# Designing a minibinder for a plastid lipid-associated protein

The target is a plastid lipid-associated protein/fibrillin conserved domain-containing protein from Mesangiospermae.

Target sequence: MSLAALTLSSPLTVSTTTKQKPRPPHNPKPKITCSSLTTQSQSAKQHLLNLISDQERGLKTQNDTNKRDSIIKSIDAMAVLGRNTVTTGDSLSATWRLLWTTEKEQLFIIEKAYLFGTQAGDVLQVIDVDNKTLNNVITFPPDGVFFVRSSIEIASSQRVNFKFTSAVLRGKNWEFPLPPFGQGWFETVYLDDEIRVVKDIRDDYLVVERAPYNWKE

Starting binder: DLIEEFKEKLEKADDFDEAKEIVKEFRDEVRESGDPDLEDPDEFFDLMEVILKALRKFKKARAQQ

This is the structural model for those sequences.
């Protein structure tokens, strides 16, 4: 299975379940590792989040080279901040929701959501490091979902290899398997308690947030 | 049974062209049967084709190997 399923290997999020403004990670009390976030790190993170906040997960970025370049520069700054960190540990396990991507396959599917009579909802990457699984999900409320199951293998401190194992397109009262073509890798170049910044084998980029829920099949 | 045969064929497809042909064949069969459980079979099949087409388009970027 190739690359549309691959667009789903690093799922992107839509804030459809958070019907109020999609925003960067919900900021309850100060989290955890106060010493792991510097003032410089917070500023770079906020800059990235501001740049992507009005790009409709990347749909608008495709036609705006200056904006795309600015976002990629900001991603590179985040990668520098994340250098030498281990991003493939337990903190990688989560339901991740798409904020922004350059992956044309995901953007194509999101753009064509009207074929379900709706819009694409949340786009997710559900990662479980202990069980070595990755589920890529595109939701199409109220009842539609496309998801790809994958096995994963930790390849380095920041790189994960994946291979698709099955794919499903589901509607209100039907469900169909799809051929699971695809494999590759991604690197999480920055990860904290709220967001994850990703580069992959195809030189695509993703920015995702921890979803406020756990997705279940 | 018709749906089960379709699911089995699609799961076993070896490439995108075969999968697309299986979807087209099933589409014709569903139209002939008039099955009301598929709320809008044309919409369903259009989405299947969109997804399969997207899968094909981007396979090459990874397969530079």
């Amino acid at each position: 299975m190739s690359l549309a399923a691959l667009t789903l290997s690093s799922p992107l999020t839509v804030s459809t379940t958070t019907k109020q403004k999609p925003r960067p990670p919900h900021n309850p009390k100060p989290k955890i590792t106060c010493s792991s976030l510097t003032t410089q790190s917070q500023s770079a993170k906020q800059h990235l989040l501001n740049l992507i906040s009005d790009q409709e997960r990347g749909l608008k970025t495709q036609n705006d080279t200056n904006k795309r370049d600015s976002i990629i520069k900001s991603i590179d700054a985040m990668a520098v901040l994340g250098r030498n960190t281990v991003t493939t540990g337990d903190s990688l396990s989560a339901t991740w929701r798409l904020l922004w991507t350059t992956e044309k396959e995901q953007l194509f599917i999101i753009e064509k959501a009207y074929l379900f009579g709706t819009q694409a909802g949340d786009v997710l990457q559900v990662i479980d490091v202990d069980n070595k699984t990755l589920n890529n999900v595109i939701t199409f409320p109220p009842d539609g979902v496309f998801f790809v199951r994958s096995s994963i293998e930790i390849a380095s401190s920041q790189r994960v290899n994946f291979k698709f194992t099955s794919a499903v397109l589901r509607g209100k009262n039907w469900e169909f398997p799809l051929p699971p073509f695809g494999q590759g890798w991604f690197e999480t170049v920055y990860l904290d308690d709220e967001i994850r910044v990703v580069k992959d084998i195809r030189d695509d980029y993703l920015v995702v947030e921890r979803a406020p829920y756990n997705w279940k099949e | 049974d018709l749906i089960e045969e379709f699911k089995e064929k699609l799961e076993k497809a070896d490439d995108f062209d075969e999968a697309k042909e299986i979807v087209k064949e099933f589409r014709d069969e569903v139209r002939e049967s008039g099955d009301p459980d598929l709320e809008d079979p044309d919409e369903f099949f259009d989405l299947m084709e969109v997804i399969l087409k997207a899968l094909r388009k981007f396979k090459k970027a990874r397969a530079q190997q």

Every structure and every verdict on binding here comes from a computed prediction of the interface, not from measurement.

## Step 1: P41->E + R62->K

What do glutamate for proline and lysine for arginine do in the binder's helix 3?

Result: The predicted effect is neutral, and the starting sequence remains the working design. Neither version is placed reliably on the target, so there are no contacts to compare.

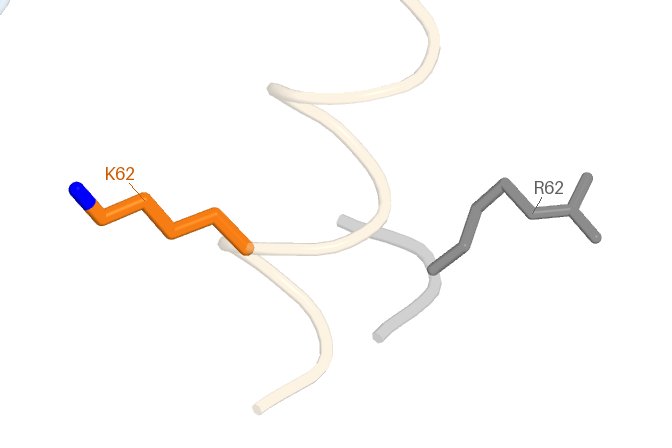
R62->K, with the old binder laid onto the new pose, the old side chain gray and the new one orange; target residues, blue in other close-ups, are too distant to draw. Dashes in these pictures mark polar contacts in a single prediction; the discussion ignores those that don't recur across predictions.

## Step 2: L55->V

How does the binder fare with the shorter valine replacing a helix 3 leucine?

Result: The change is expected to hurt and is dropped. The binding position is uncertain before and after, but valine's lower preference for helices may contribute.

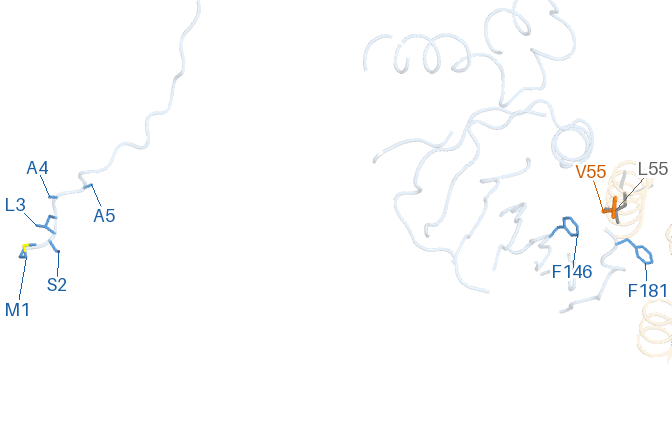
L55->V, with target residues including F146 and F181.

## Step 3: L38->Y + K60->R

What if a binder loop leucine becomes tyrosine and a helix 3 lysine becomes arginine?

Result: The predicted effect is negative, so neither change is kept. With no dependable model of the complex, the loss is unexplained and could come from either.

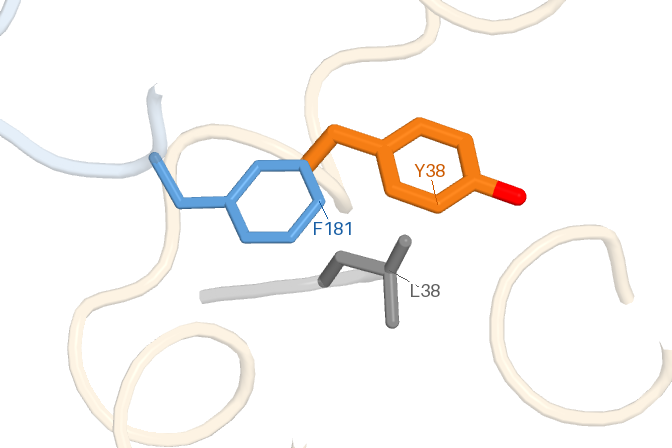
L38->Y and target F181, with the old binder laid onto the new pose.

## Step 4: L47->R

What happens when a leucine in the binder's helix 3 gives way to arginine?

Result: Arginine is expected to hurt, and leucine stays. A charge may be unwelcome at this hydrophobic position, though neither design offers trustworthy contacts to confirm that.

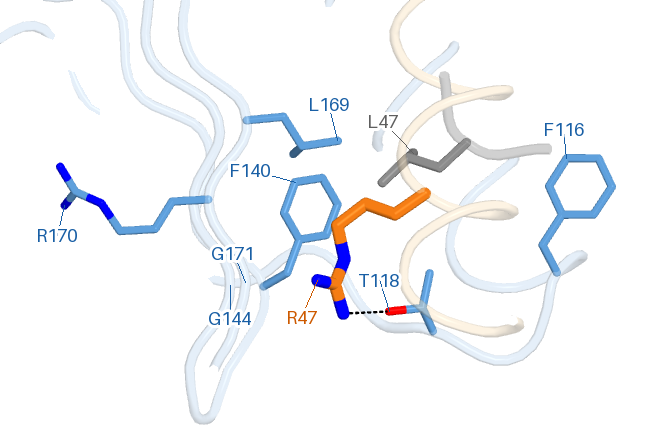
L47->R, with target residues including F116, F140 and L169.

## Step 5: D15->L + L38->M

How do two binder loop changes, aspartate to leucine and leucine to methionine, play out?

Result: Together they have a negative predicted effect and are discarded. One removes a charge and the other adds side-chain flexibility, but the binder's placement is too uncertain to show which matters.

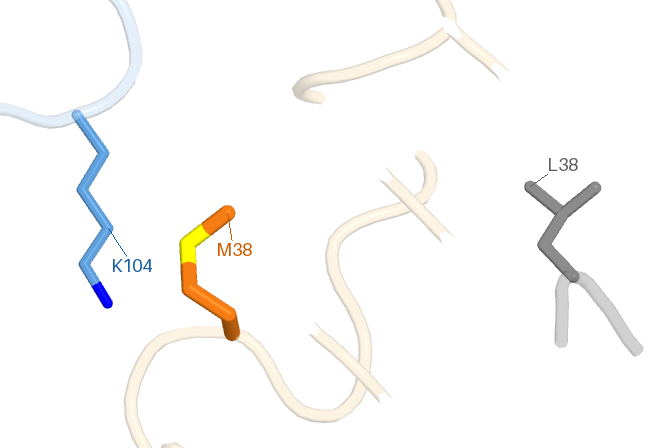
L38->M and target K104, with the old binder superimposed on the new pose.

## Step 6: A54->V

What comes of enlarging an alanine to valine in the binder's helix 3?

Result: This is expected to hurt, so the working design keeps alanine. The branched side chain may crowd its neighbours or weaken the helix; no reliable contacts settle the matter.

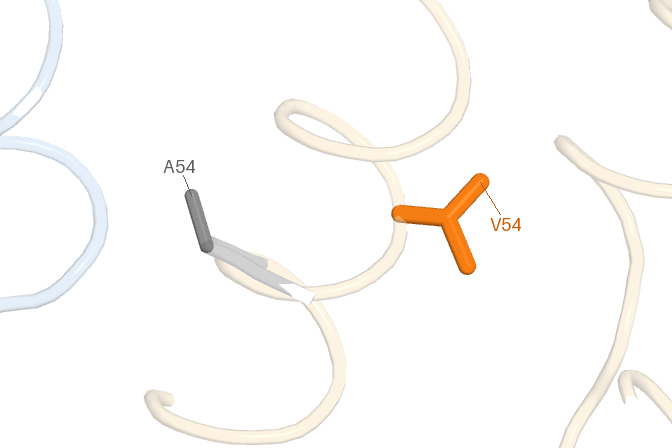
A54->V, with the old binder laid onto the new pose and no target residue near enough to draw.

## Step 7: Q65->H

What does histidine do in place of glutamine at the binder's C-terminus?

Result: Predicted binding is essentially unchanged, and the change is not adopted. Both versions lack a well-defined position on the target.

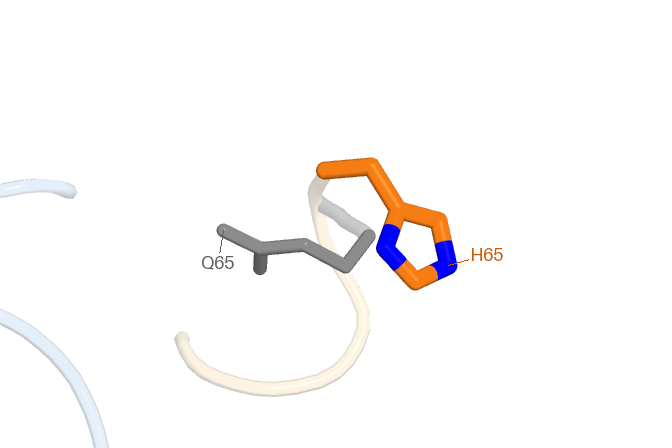
Q65->H, with the old binder superimposed on the new pose and no target residue within drawing range.

## Step 8: F44->I

What if isoleucine replaces a phenylalanine in the binder's helix 3?

Result: The predicted effect is positive, and this becomes the working design. The previously uncertain complex is now modelled with confidence, with binder I44 resting against target W174 and F176. Isoleucine is still hydrophobic but smaller, and may fit these two rings better than phenylalanine does.

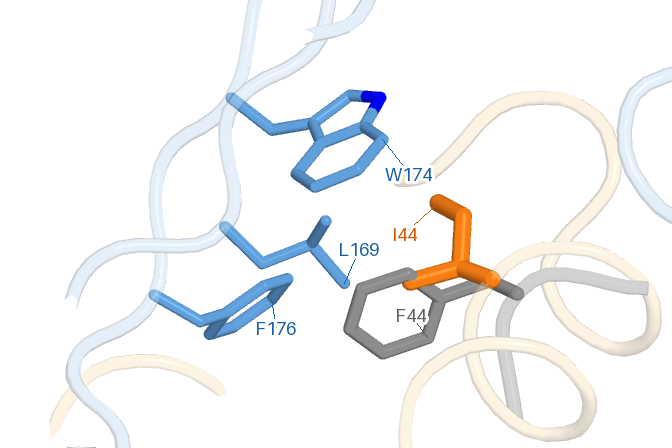
F44->I, with target L169, W174 and F176.

## Step 9: K7->L + D46->S

How does the binder respond to losing two charges, a helix 1 lysine and a helix 3 aspartate?

Result: The pair is expected to hurt badly and is rejected. In the working design, binder K7 hydrogen-bonds to the backbone of target E175 and lies against F176 and P177, while binder D46 contacts target L115. The variant has no reliable placement. Leucine's side chain cannot make that hydrogen bond, a plausible cause, although serine may share the blame.

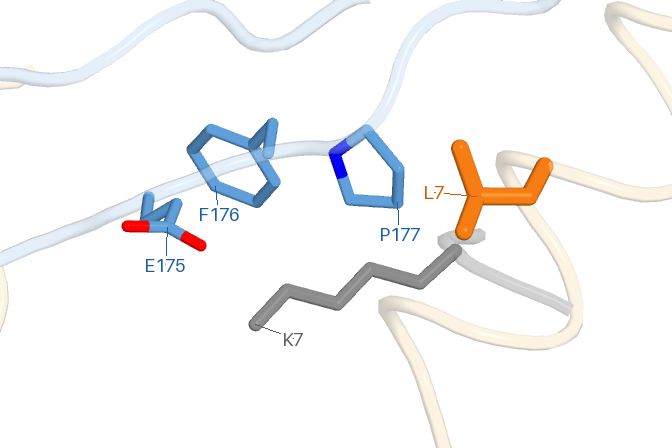
K7->L, with target E175, F176 and P177.

## Step 10: K7->R

What happens when the same binder lysine becomes arginine?

Result: The predicted effect is negative, and K7 stays. Its contacts with target E175, F176 and P177 give way to an uncertain complex. Positive charge alone seems insufficient; lysine's compact tip may suit the backbone hydrogen bond better.

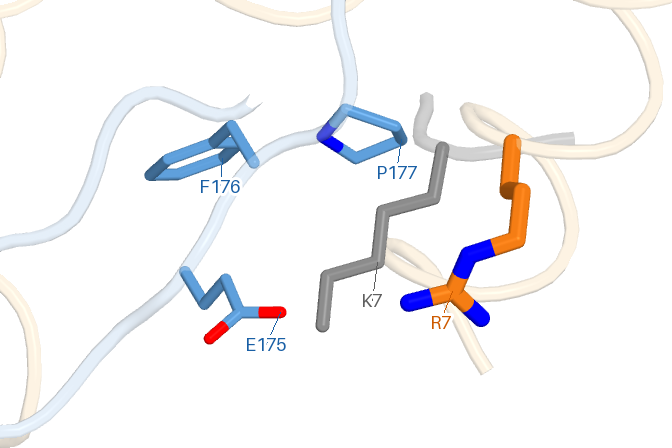
K7->R, with target E175, F176 and P177.

## Step 11: I44->V + V50->L

What follows from shrinking one hydrophobic side chain in the binder's helix 3 and enlarging another?

Result: The combination is expected to hurt and is set aside. Beforehand, binder I44 meets target W174 and F176, and binder V50 meets target F108, I109 and K112; afterwards, no contacts can be trusted. Valine might leave a gap or leucine might crowd the target, but this step cannot separate the two.

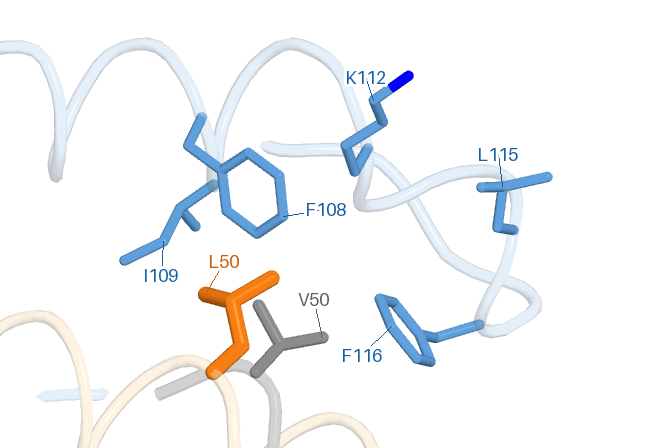
V50->L, with target F108, I109, K112, L115 and F116.

## Step 12: A19->G

What is the effect of trimming an alanine to glycine in the binder's helix 2?

Result: It is predicted to be negative, so alanine remains. Binder A19 sits against target P179, whereas the glycine variant has no clear binding position. Losing the methyl group probably removes that contact and may also loosen the helix.

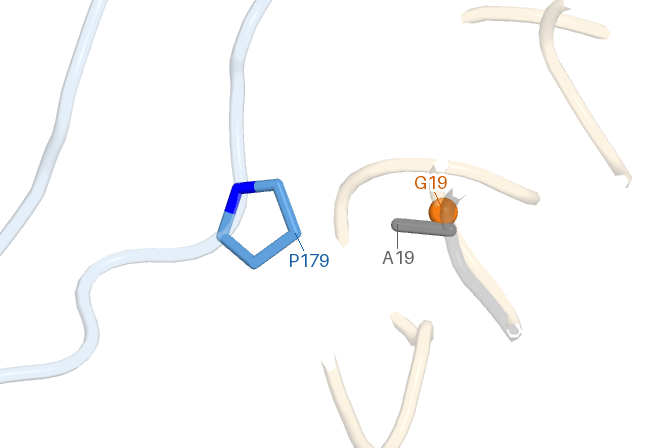
A19->G, with target P179.

## Step 13: D14->Y + E43->N

What if two acidic binder residues, in a loop and in helix 3, become tyrosine and asparagine?

Result: The pair is expected to help, and both changes enter the working design. Binder position 14 only grazes target F181, before and after. Binder E43 brushes target L115 and F116, and N43 brushes just L115.

Elsewhere, binder F16 loses contact with target P179, while binder R62 leaves target I201 and is no longer close to the positive charge of target R202. Less repulsion may contribute, but the contacts do not clearly explain the gain or credit either change.

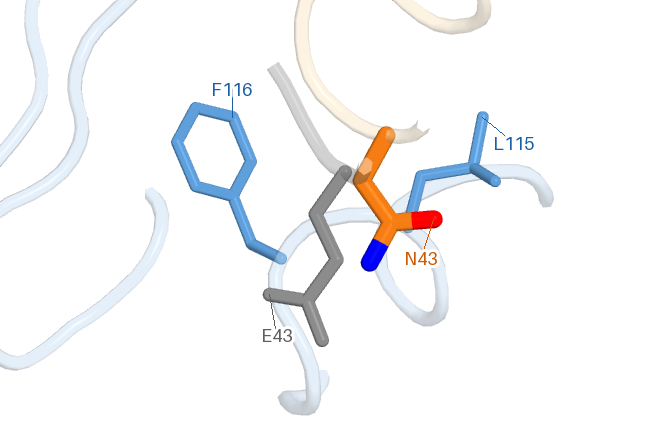
E43->N, with target L115 and F116.

## Step 14: I44->E

How does glutamate do in place of isoleucine in the binder's helix 3?

Result: The predicted effect is strongly negative, and I44 is retained. Isoleucine leans on target W174 and F176, while the glutamate variant cannot be placed with confidence. Burying a negative charge against these rings is probably costly.

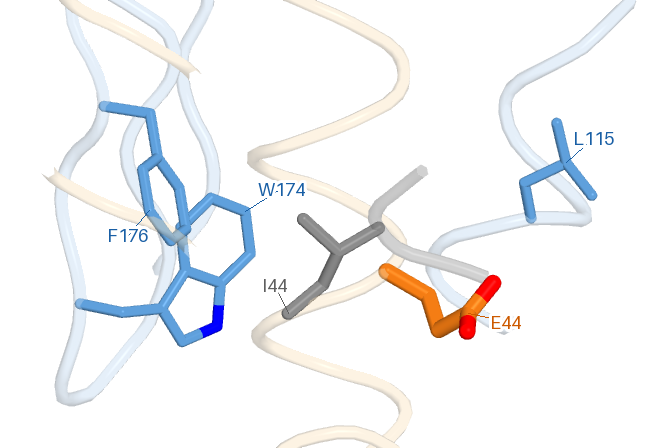
I44->E with target L115, W174 and F176, the variant laid onto the earlier design's pose.

## Step 15: F58->S

What happens when a small, polar serine replaces a phenylalanine late in the binder's helix 3?

Result: The change is expected to help greatly and joins the working design. Binder F58 lay against target E103, F162, F164 and R202; S58 instead contacts target E105 and hydrogen-bonds to R202. Binder D37 also gains contact with target N173, and binder R62 returns to target I201. Serine may suit these charged neighbours better, and removing the ring may let the binder settle more closely.

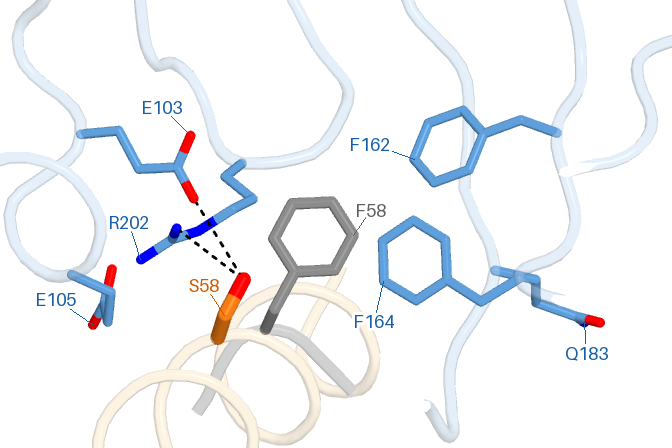
F58->S, with target E103, E105, F162, F164, Q183 and R202.

## The resulting design

The best design carries D14->Y + E43->N + F44->I + F58->S. It is predicted to bind far better than the start, with a confidently modelled interface.

Final binder: DLIEEFKEKLEKAYDFDEAKEIVKEFRDEVRESGDPDLEDPDNIFDLMEVILKALRKSKKARAQQ

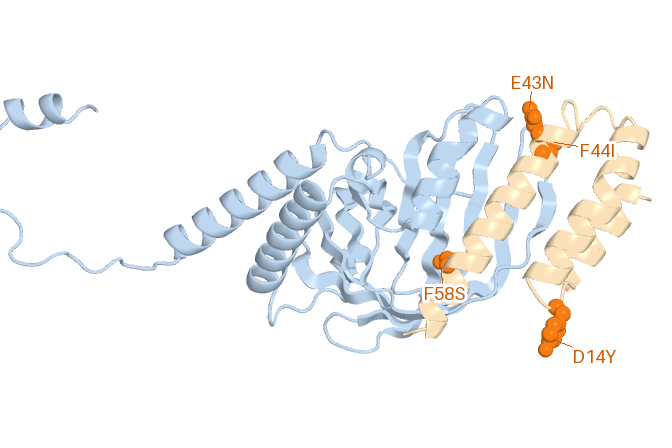
The whole final complex, with the target pale blue, the binder pale orange and side chains that differ from the start as orange spheres.

## What this target wants from a binder

The predictions favor a helix with a largely hydrophobic face. On helix 3, binder I44 meets target W174 and F176, and isoleucine does better there than phenylalanine or glutamate. Binder L47, M48, V50, I51, L52, A54 and L55 extend that face across target F108, I109, F116, F146, L169 and L178. Further along, binder position 58 favors small, polar serine over phenylalanine, with a hydrogen bond to target R202. Nearby, binder R62 hydrogen-bonds to the backbone of target Q183.

On the other helices, the predictions favor lysine at binder position 7, reaching the backbone of target E175, and alanine at binder position 19, against target P179.

In the binder, they argue against glutamate at 44, arginine at 7 and glycine at 19. Arginine at 47 and valine at 54 or 55 are also disfavored, though these were tried only in the starting design, whose binding position is uncertain.